Mutating a minibinder against the molybdopterin synthase sulfur carrier subunit

The target is the molybdopterin synthase sulfur carrier subunit from Planctomycetota.

Target sequence: MKVRVLFFASVADAAGTRSLDAELGNRATVADLRRKLEKDRPRLAGRLGKCAAAVNTVVVSPARALADGDEVAFLPPVSGGAE

Starting binder sequence: MNLSEVSEKEIEKMVRENPKALEEAHEGMAKIWKPLVKAGTKEADMMIAEMVDFLERMQKTVKRLKNQ

The two are predicted to dock like this:
Amino acid sequence: MKVRVLFFASVADAAGTRSLDAELGNRATVADLRRKLEKDRPRLAGRLGKCAAAVNTVVVSPARALADGDEVAFLPPVSGGAE
Amino acid sequence: MNLSEVSEKEIEKMVRENPKALEEAHEGMAKIWKPLVKAGTKEADMMIAEMVDFLERMQKTVKRLKNQ
Repeated sequence: MKVRVLFFASVADAAGTRSLDAELGNRATVADLRRKLEKDRPRLAGRLGKCAAAVNTVVVSPARALADGDEVAFLPPVSGGAE
Repeated sequence: MNLSEVSEKEIEKMVRENPKALEEAHEGMAKIWKPLVKAGTKEADMMIAEMVDFLERMQKTVKRLKNQ
């Protein structure tokens, strides 16, 4: 299957692009996509696990199964929490 | 409007008072998504990140309350 990936802010800087297309196995999850992206782009290593993920504008867990044509966004953690 | 400043208590209240709160928030994000992505500015990216963080917090709250 093929998905569109969007990167924002510091994640885009680390990825070297704001978007790309990724090919995955038929039963791949968001977690599988993160693993592939970190392997393919060394500057992302260790970063995508800290990001929130949205699939087709819906916030999801890493266990979310992906489908062909999905749009997956990775967003950096919001710093400065409510403490 | 700083979504990162909304407390967990306020989020819980929103979810309890309106069963459709999460759905409505996602509908709002869907409306602003394409313009913000197209803008491509640092400010637009951070607005998306703040909204996604808020929705993640709300989604976790909804799940937590349903497990009770």

Every structure and outcome described here is a computed prediction rather than a measurement.

Mutant 1. What happens when the binder changes histidine 26 to glutamine in helix 2 and isoleucine 48 to leucine in helix 3? Prediction: The pair is predicted to boost binding, and this mutant becomes the parent sequence. Gln26 stays against the target's Val58, while its hydrogen bond to the target backbone moves from Val59 to Thr57. Leu48 keeps contact with target Phe8 but leaves Leu75. These small rearrangements do not clearly explain the gain, and neither mutation can be credited alone.

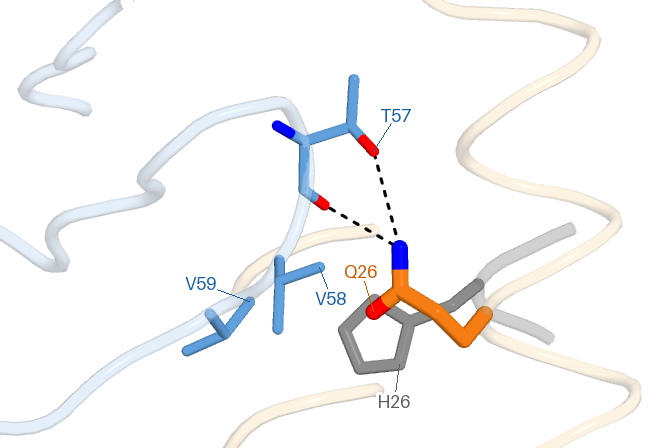
Histidine 26 to glutamine, with the old side chain in gray, the new one in orange, and the target's Thr57, Val58 and Val59 in blue. Throughout, dashed lines are the polar contacts of just the one model drawn; the text goes by what most predictions agree on, which may be fewer bonds.

Mutant 2. How does the binder respond to aspartate 53 to histidine in helix 3? Prediction: The predicted effect is neutral, and the parent sequence stays. Asp53 rests against target Val78, whereas His53 meets Ala52, Pro76 and Pro77 and hydrogen bonds to the backbone of Leu75 and Pro76. Elsewhere, binder Trp33 trades target Phe8 for Ala54, and binder Ala49 loses target Pro76. The gains and losses may cancel.

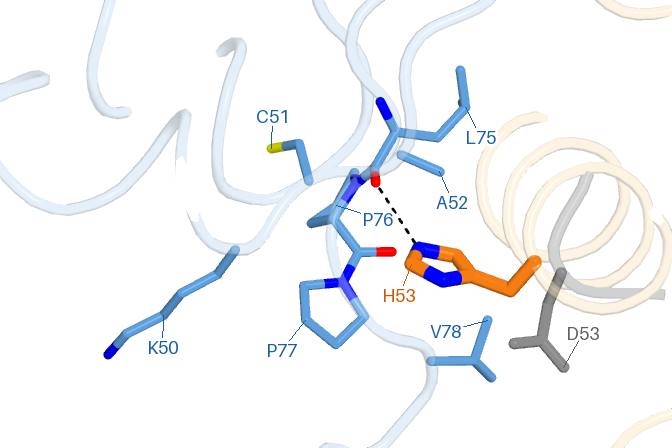
Aspartate 53 to histidine, beside the target's Ala52 and the stretch from Leu75 to Val78.

Mutant 3. What follows from glutamine 26 to alanine and tryptophan 33 to phenylalanine in helix 2, with alanine 49 to leucine in helix 3? Prediction: Binding is predicted to diminish greatly. Ala26 makes no lasting target contact. Phe33 keeps the target's Thr57 and Ala73 and swaps Phe8 for Leu6, but lacks the ring NH that bonds to Glu71. Leu49 touches the same target residues as alanine. The lost hydrogen bonds are a plausible cause, though the mutations cannot be separated.

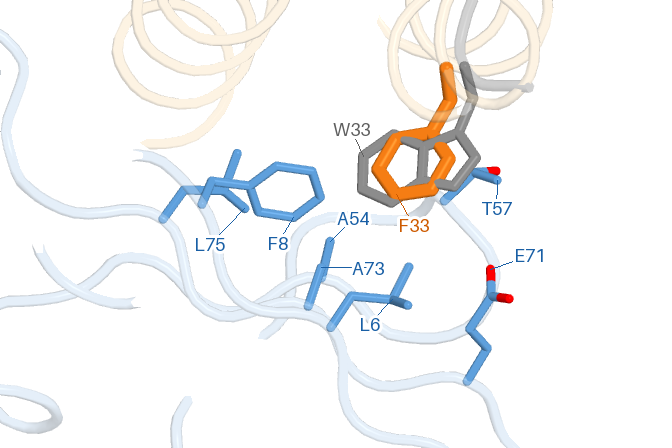
Tryptophan 33 to phenylalanine, among the target's Leu6, Phe8, Thr57, Glu71 and Ala73.

Mutant 4. What about methionine 29 to tyrosine in helix 2 together with valine 52 to tyrosine in helix 3? Prediction: The predicted effect is strongly negative. Tyr29, like methionine, only grazes the target. Tyr52 keeps the target's Val59 and Leu75, adds Ala52, Ala53 and Ala54, and bonds to the backbone of Ala53 and Val60. Extra contacts do not explain a loss, although the bulky rings may be hard to accommodate.

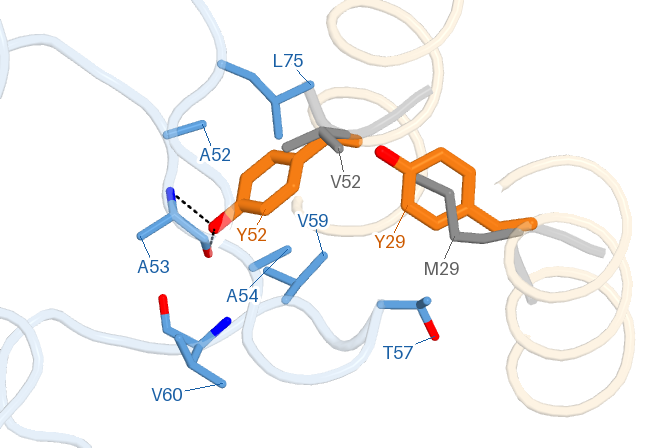
Valine 52 to tyrosine and methionine 29 to tyrosine, near the target's Ala53, Thr57, Val59, Val60 and Leu75.

Mutant 5. What does alanine 30 to leucine do in helix 2? Prediction: Predicted binding is essentially unchanged, so the mutation is not kept. Alanine skims the target's Thr57, and the longer leucine settles against it. A salt bridge also appears between binder Lys42 and target Asp13. Neither addition seems to count for much.

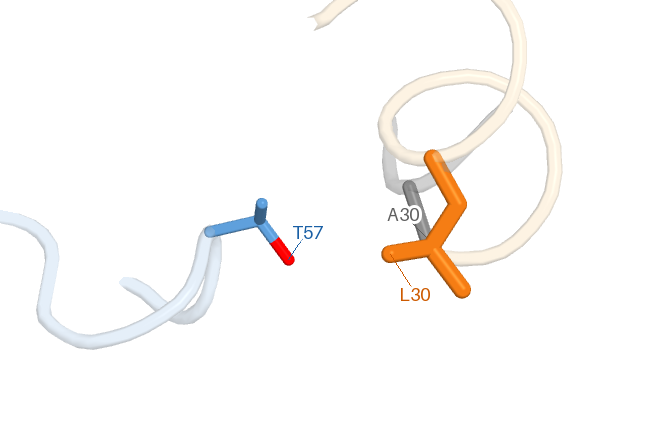
Alanine 30 to leucine, next to the target's Thr57.

Mutant 6. How does alanine 49 to methionine fare in helix 3? Prediction: The predicted effect is positive, making this the new parent sequence. Met49 lies against the target's Leu75 and Pro76, as alanine does, and binder Val37 picks up target Leu6. A long, flexible, nonpolar side chain probably covers this hydrophobic patch more fully than a methyl group can.

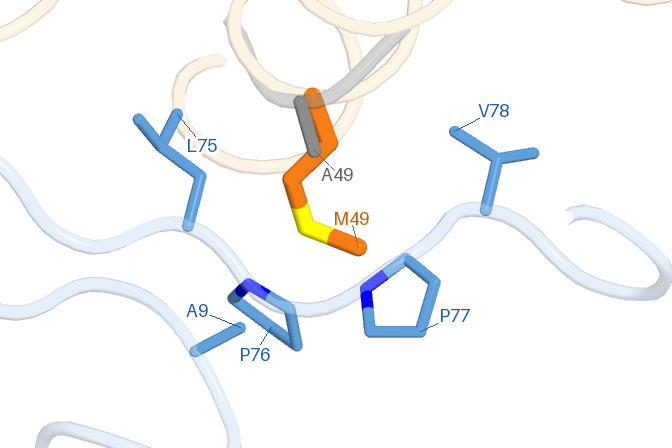
Alanine 49 to methionine, with the target's Ala9, Leu75, Pro76, Pro77 and Val78.

Mutant 7. What if helix 3 takes aspartate 45 to serine and glutamate 50 to tryptophan? Prediction: These mutations are predicted to diminish binding. Asp45 touches the target's Phe8, hydrogen bonds to the Ala9 backbone and forms a salt bridge with Arg18. The short, uncharged serine only brushes Phe8 and Ala9. Trp50 makes fuller contact with target Val78 than glutamate does, but apparently not enough to compensate.

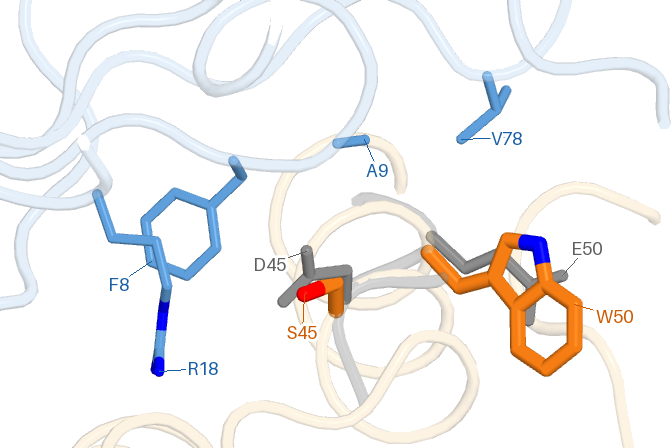
Aspartate 45 to serine and glutamate 50 to tryptophan, with the target's Phe8, Ala9, Arg18 and Val78.

Mutant 8. What comes of methionine 29 to leucine in helix 2, plus aspartate 53 to histidine and leucine 55 to isoleucine in helix 3? Prediction: Together they are predicted to boost binding, and all three enter the parent sequence. His53 again exchanges target Val78 for Ala52, Pro76 and Pro77, bonding to the backbone of Leu75 and Pro76. Leu29 remains peripheral, and Ile55 keeps target Val59. Binder Gln26 gains a bond to the target's Val59 backbone, while Trp33 and Met49 reach target Ala54 and Ala9, respectively. Since His53 alone is neutral in mutant 2, the gain may depend on its companions or on Met49.

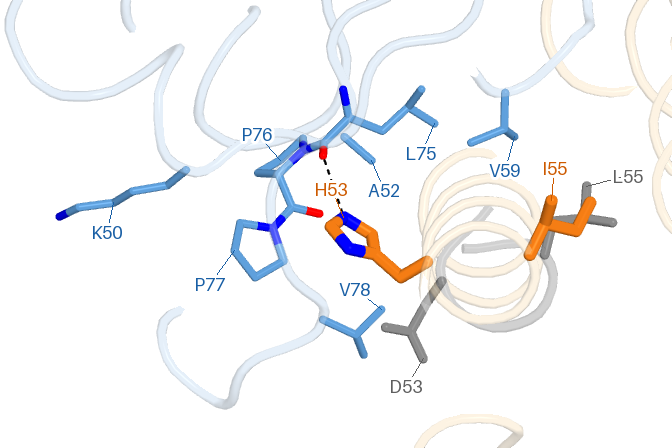
Aspartate 53 to histidine and leucine 55 to isoleucine, near the target's Ala52, Val59, Leu75, Pro76 and Pro77.

Mutant 9. How do glutamine 26 to isoleucine, tryptophan 33 to tyrosine and glutamate 50 to phenylalanine affect the binder? Prediction: A large negative effect is predicted. Ile26 loses the target's Val58 and the bond to the Val59 backbone. Tyr33 still bonds to target Glu71 and touches Thr57, but gives up Phe8, Ala54 and Ala73. Phe50 hardly reaches target Val78. Preserving the Glu71 bond seems insufficient when so much else goes.

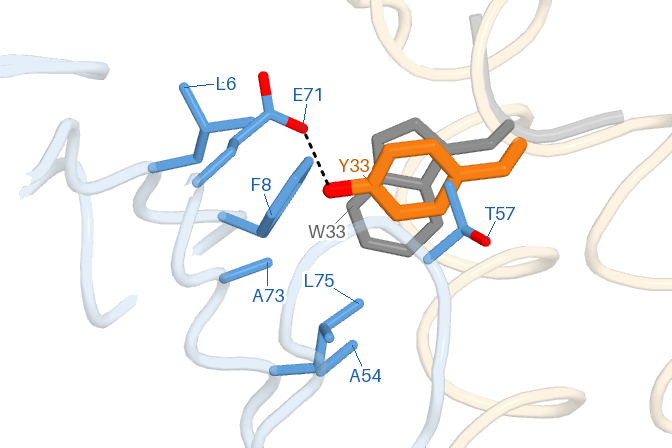
Tryptophan 33 to tyrosine, among the target's Phe8, Ala54, Thr57, Glu71 and Ala73.

Mutant 10. What is the effect of leucine 29 to serine in helix 2, with leucine 48 to alanine and glutamine 59 to aspartate in helix 3? Prediction: The combination is predicted to diminish binding sharply. Binder Gln59 lies against target Val59 and bonds to its backbone, and the shorter aspartate does neither. Ala48 still meets target Phe8, with less nonpolar surface to offer, while Ser29 stays marginal. The lost bond and the reduced hydrophobic bulk could both contribute.

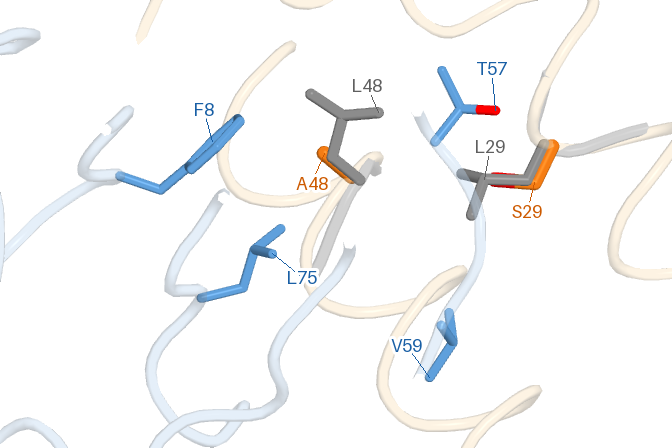
Leucine 48 to alanine and leucine 29 to serine, with the target's Phe8, Thr57, Val59 and Leu75.

Mutant 11. What happens with tryptophan 33 to asparagine and valine 37 to tyrosine, a turn apart in helix 2? Prediction: The predicted effect is negative by a wide margin. Asn33 retains only the target's Thr57, losing Phe8, Ala54, Ala73 and the Glu71 bond. Tyr37 keeps target Phe8 and adds Leu6 and Arg18, bonding to the latter's backbone. A ring at the neighboring turn appears to be no substitute for tryptophan.

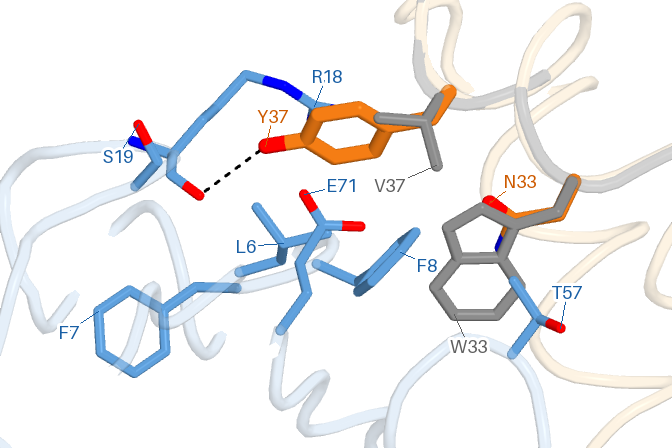
Tryptophan 33 to asparagine and valine 37 to tyrosine, near the target's Leu6, Phe8, Arg18, Thr57 and Glu71.

Mutant 12. What does histidine 53 to leucine do by itself? Prediction: It is predicted to diminish binding greatly. His53 fits against the target's Ala52, Pro76 and Pro77 and bonds to the backbone of Leu75 and Pro76, whereas leucine merely grazes Val78. Because aspartate performs like histidine in an earlier parent sequence, this site beside exposed backbone may prefer a polar side chain.

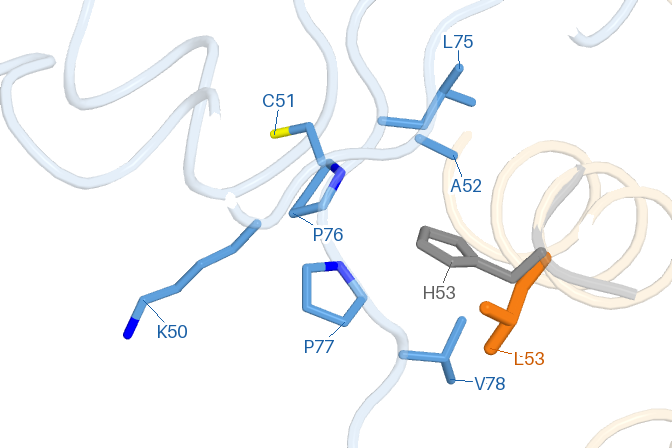
Histidine 53 to leucine, beside the target's Ala52, Leu75, Pro76, Pro77 and Val78.

Mutant 13. How does valine 52 to serine play out in helix 3? Prediction: Little change in binding is predicted, and the parent sequence keeps valine. Serine holds on to target Leu75 but loses Val59. Meanwhile, binder Trp33 gains target Leu75 and binder His53 gains target Cys51, so neighbors may make up for the smaller side chain.

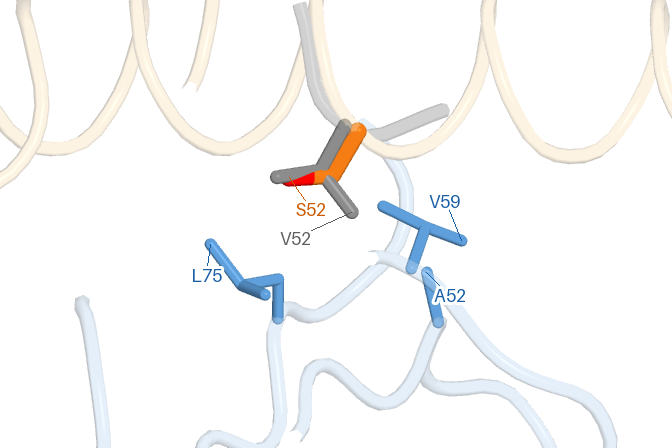
Valine 52 to serine, with the target's Ala52, Val59 and Leu75.

Mutant 14. What about glycine 40 to leucine, in the loop between helices 2 and 3, along with leucine 48 to valine? Prediction: The predicted effect is strongly negative. Position 40 only skims target Arg18 either way, and Val48 still touches target Phe8. Binder Met49 gains Phe8, but Asp45 loses its bond to the target's Ala9 backbone. These shifts hardly explain so large a drop; the loop may need glycine's flexibility, or valine may suit the helix poorly.

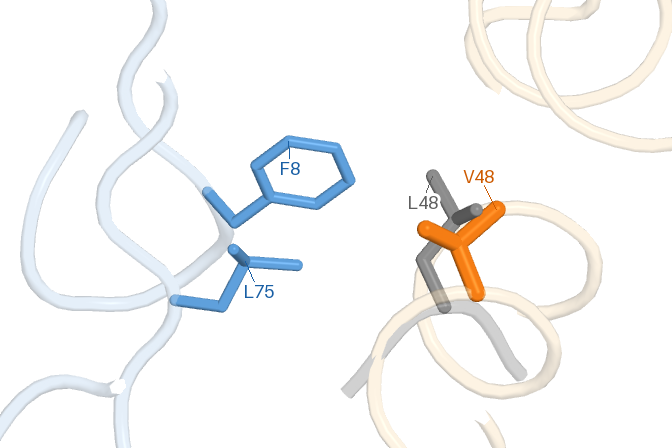
Leucine 48 to valine, near the target's Phe8 and Leu75.

Mutant 15. What results from aspartate 45 to leucine and glutamate 50 to leucine? Prediction: Binding is predicted to diminish. Leu45 stays against the target's Phe8 but cannot form the Ala9 hydrogen bond or the Arg18 salt bridge. Leu50 keeps target Val78, and binder Trp33 loses its bond to target Glu71. As in mutant 7, lost polar interactions are a likely cause, though position 50 changes in both.

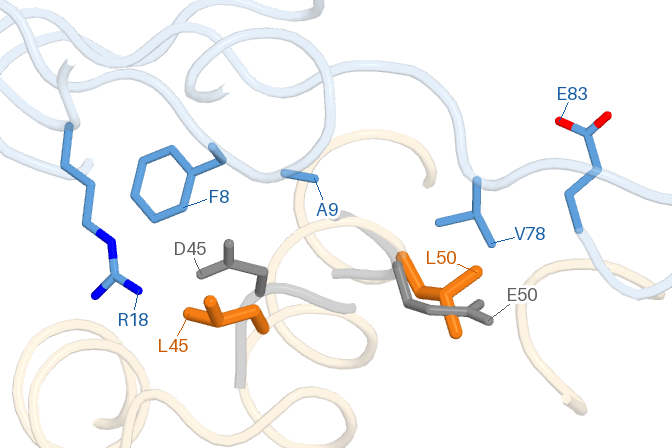
Aspartate 45 to leucine and glutamate 50 to leucine, with the target's Phe8, Ala9, Arg18 and Val78.

Mutant 16. How does the binder fare with methionine 49 to valine and glutamate 50 to lysine? Prediction: The predicted effect is negative. Val49 retains the target's Leu75, Pro76 and Val78 but no longer spans to Ala9, and Lys50 has looser contact with Val78 than glutamate. Shorter reach may be responsible, although the charge reversal could also matter.

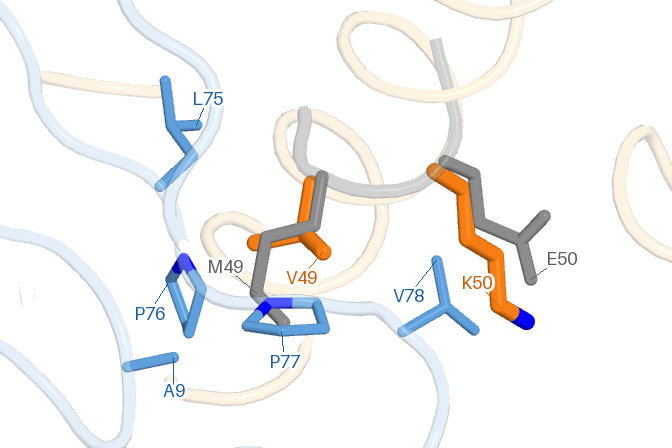
Methionine 49 to valine and glutamate 50 to lysine, near the target's Ala9, Leu75, Pro76 and Val78.

Mutant 17. What if the mutations are alanine 30 to lysine and glutamate 50 to arginine? Prediction: Predicted binding holds steady, and the parent sequence is retained. Lys30, like alanine, only brushes target Thr57, and Arg50 takes glutamate's place against target Val78. Neither forms a salt bridge with the target, which may be why the added positive charge matters little.

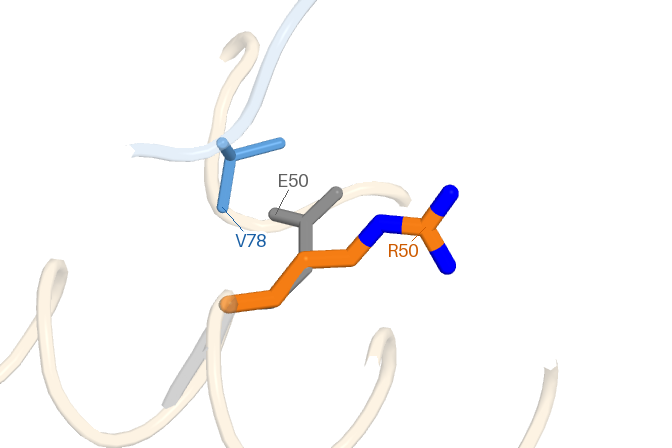
Glutamate 50 to arginine, next to the target's Val78.

Mutant 18. What follows from methionine 49 to isoleucine, glutamate 50 to lysine and histidine 53 to leucine? Prediction: The trio is predicted to diminish binding. Ile49 loses target Ala9, and Lys50 scarcely meets target Val78. Leu53 gives up histidine's hydrogen bonds but rests against the target's Pro77 and Val78. That contact may be why the loss is smaller than in mutant 12.

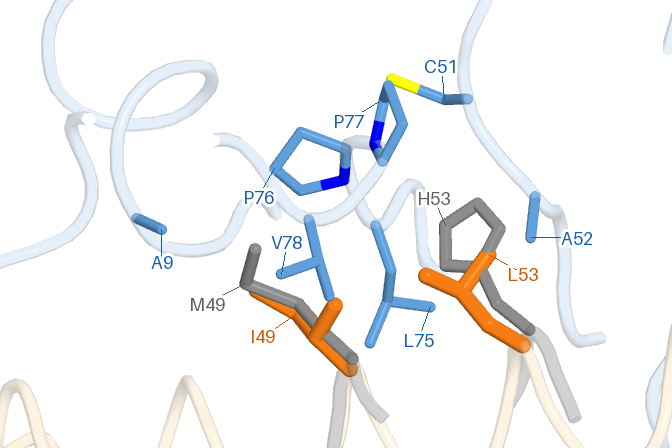
Histidine 53 to leucine and methionine 49 to isoleucine, with the target's Ala9, Ala52 and Leu75 through Val78.

The best design overall is mutant 8, which is predicted to bind far better than the start. It carries histidine 26 to glutamine, methionine 29 to leucine, isoleucine 48 to leucine, alanine 49 to methionine, aspartate 53 to histidine and leucine 55 to isoleucine.

Final binder sequence: MNLSEVSEKEIEKMVRENPKALEEAQEGLAKIWKPLVKAGTKEADMMLMEMVHFIERMQKTVKRLKNQ

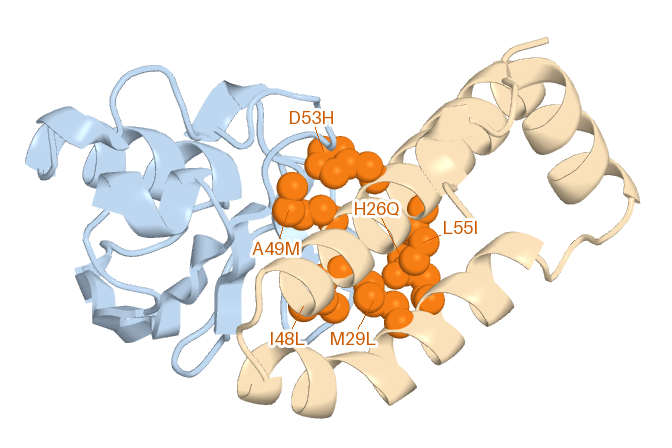
The final complex, with the target in pale blue, the binder in pale orange, and side chains that differ from the start as orange spheres.

The predictions favor a binder that covers the target's hydrophobic surface around Phe8, Val59 and Leu75 while hydrogen bonding to nearby backbone. On the binder, Trp33 combines a broad ring with a donor for target Glu71, Val37 and Leu48 flank target Phe8, and the long, flexible Met49 spans from target Ala9 to Pro76. Polar side chains are favored around this core: Gln26 and Gln59 for the target's Val59 backbone, Asp45 for its Ala9 and Arg18, and His53 for its Leu75 and Pro76 backbone. Single mutations support the choices at positions 49 and 53, while the others rest on contacts and combined changes.

Binder positions 30 and 50 appear more tolerant, and position 52 accepts valine or serine. The predictions disfavor leucine at 53, along with combinations that shrink Trp33 or Leu48, put valine or isoleucine at 49, replace Gly40, or remove the polar bonds at 26, 45 or 59. They also argue against adding bulk simply to touch more of the target, as with paired tyrosines at 29 and 52.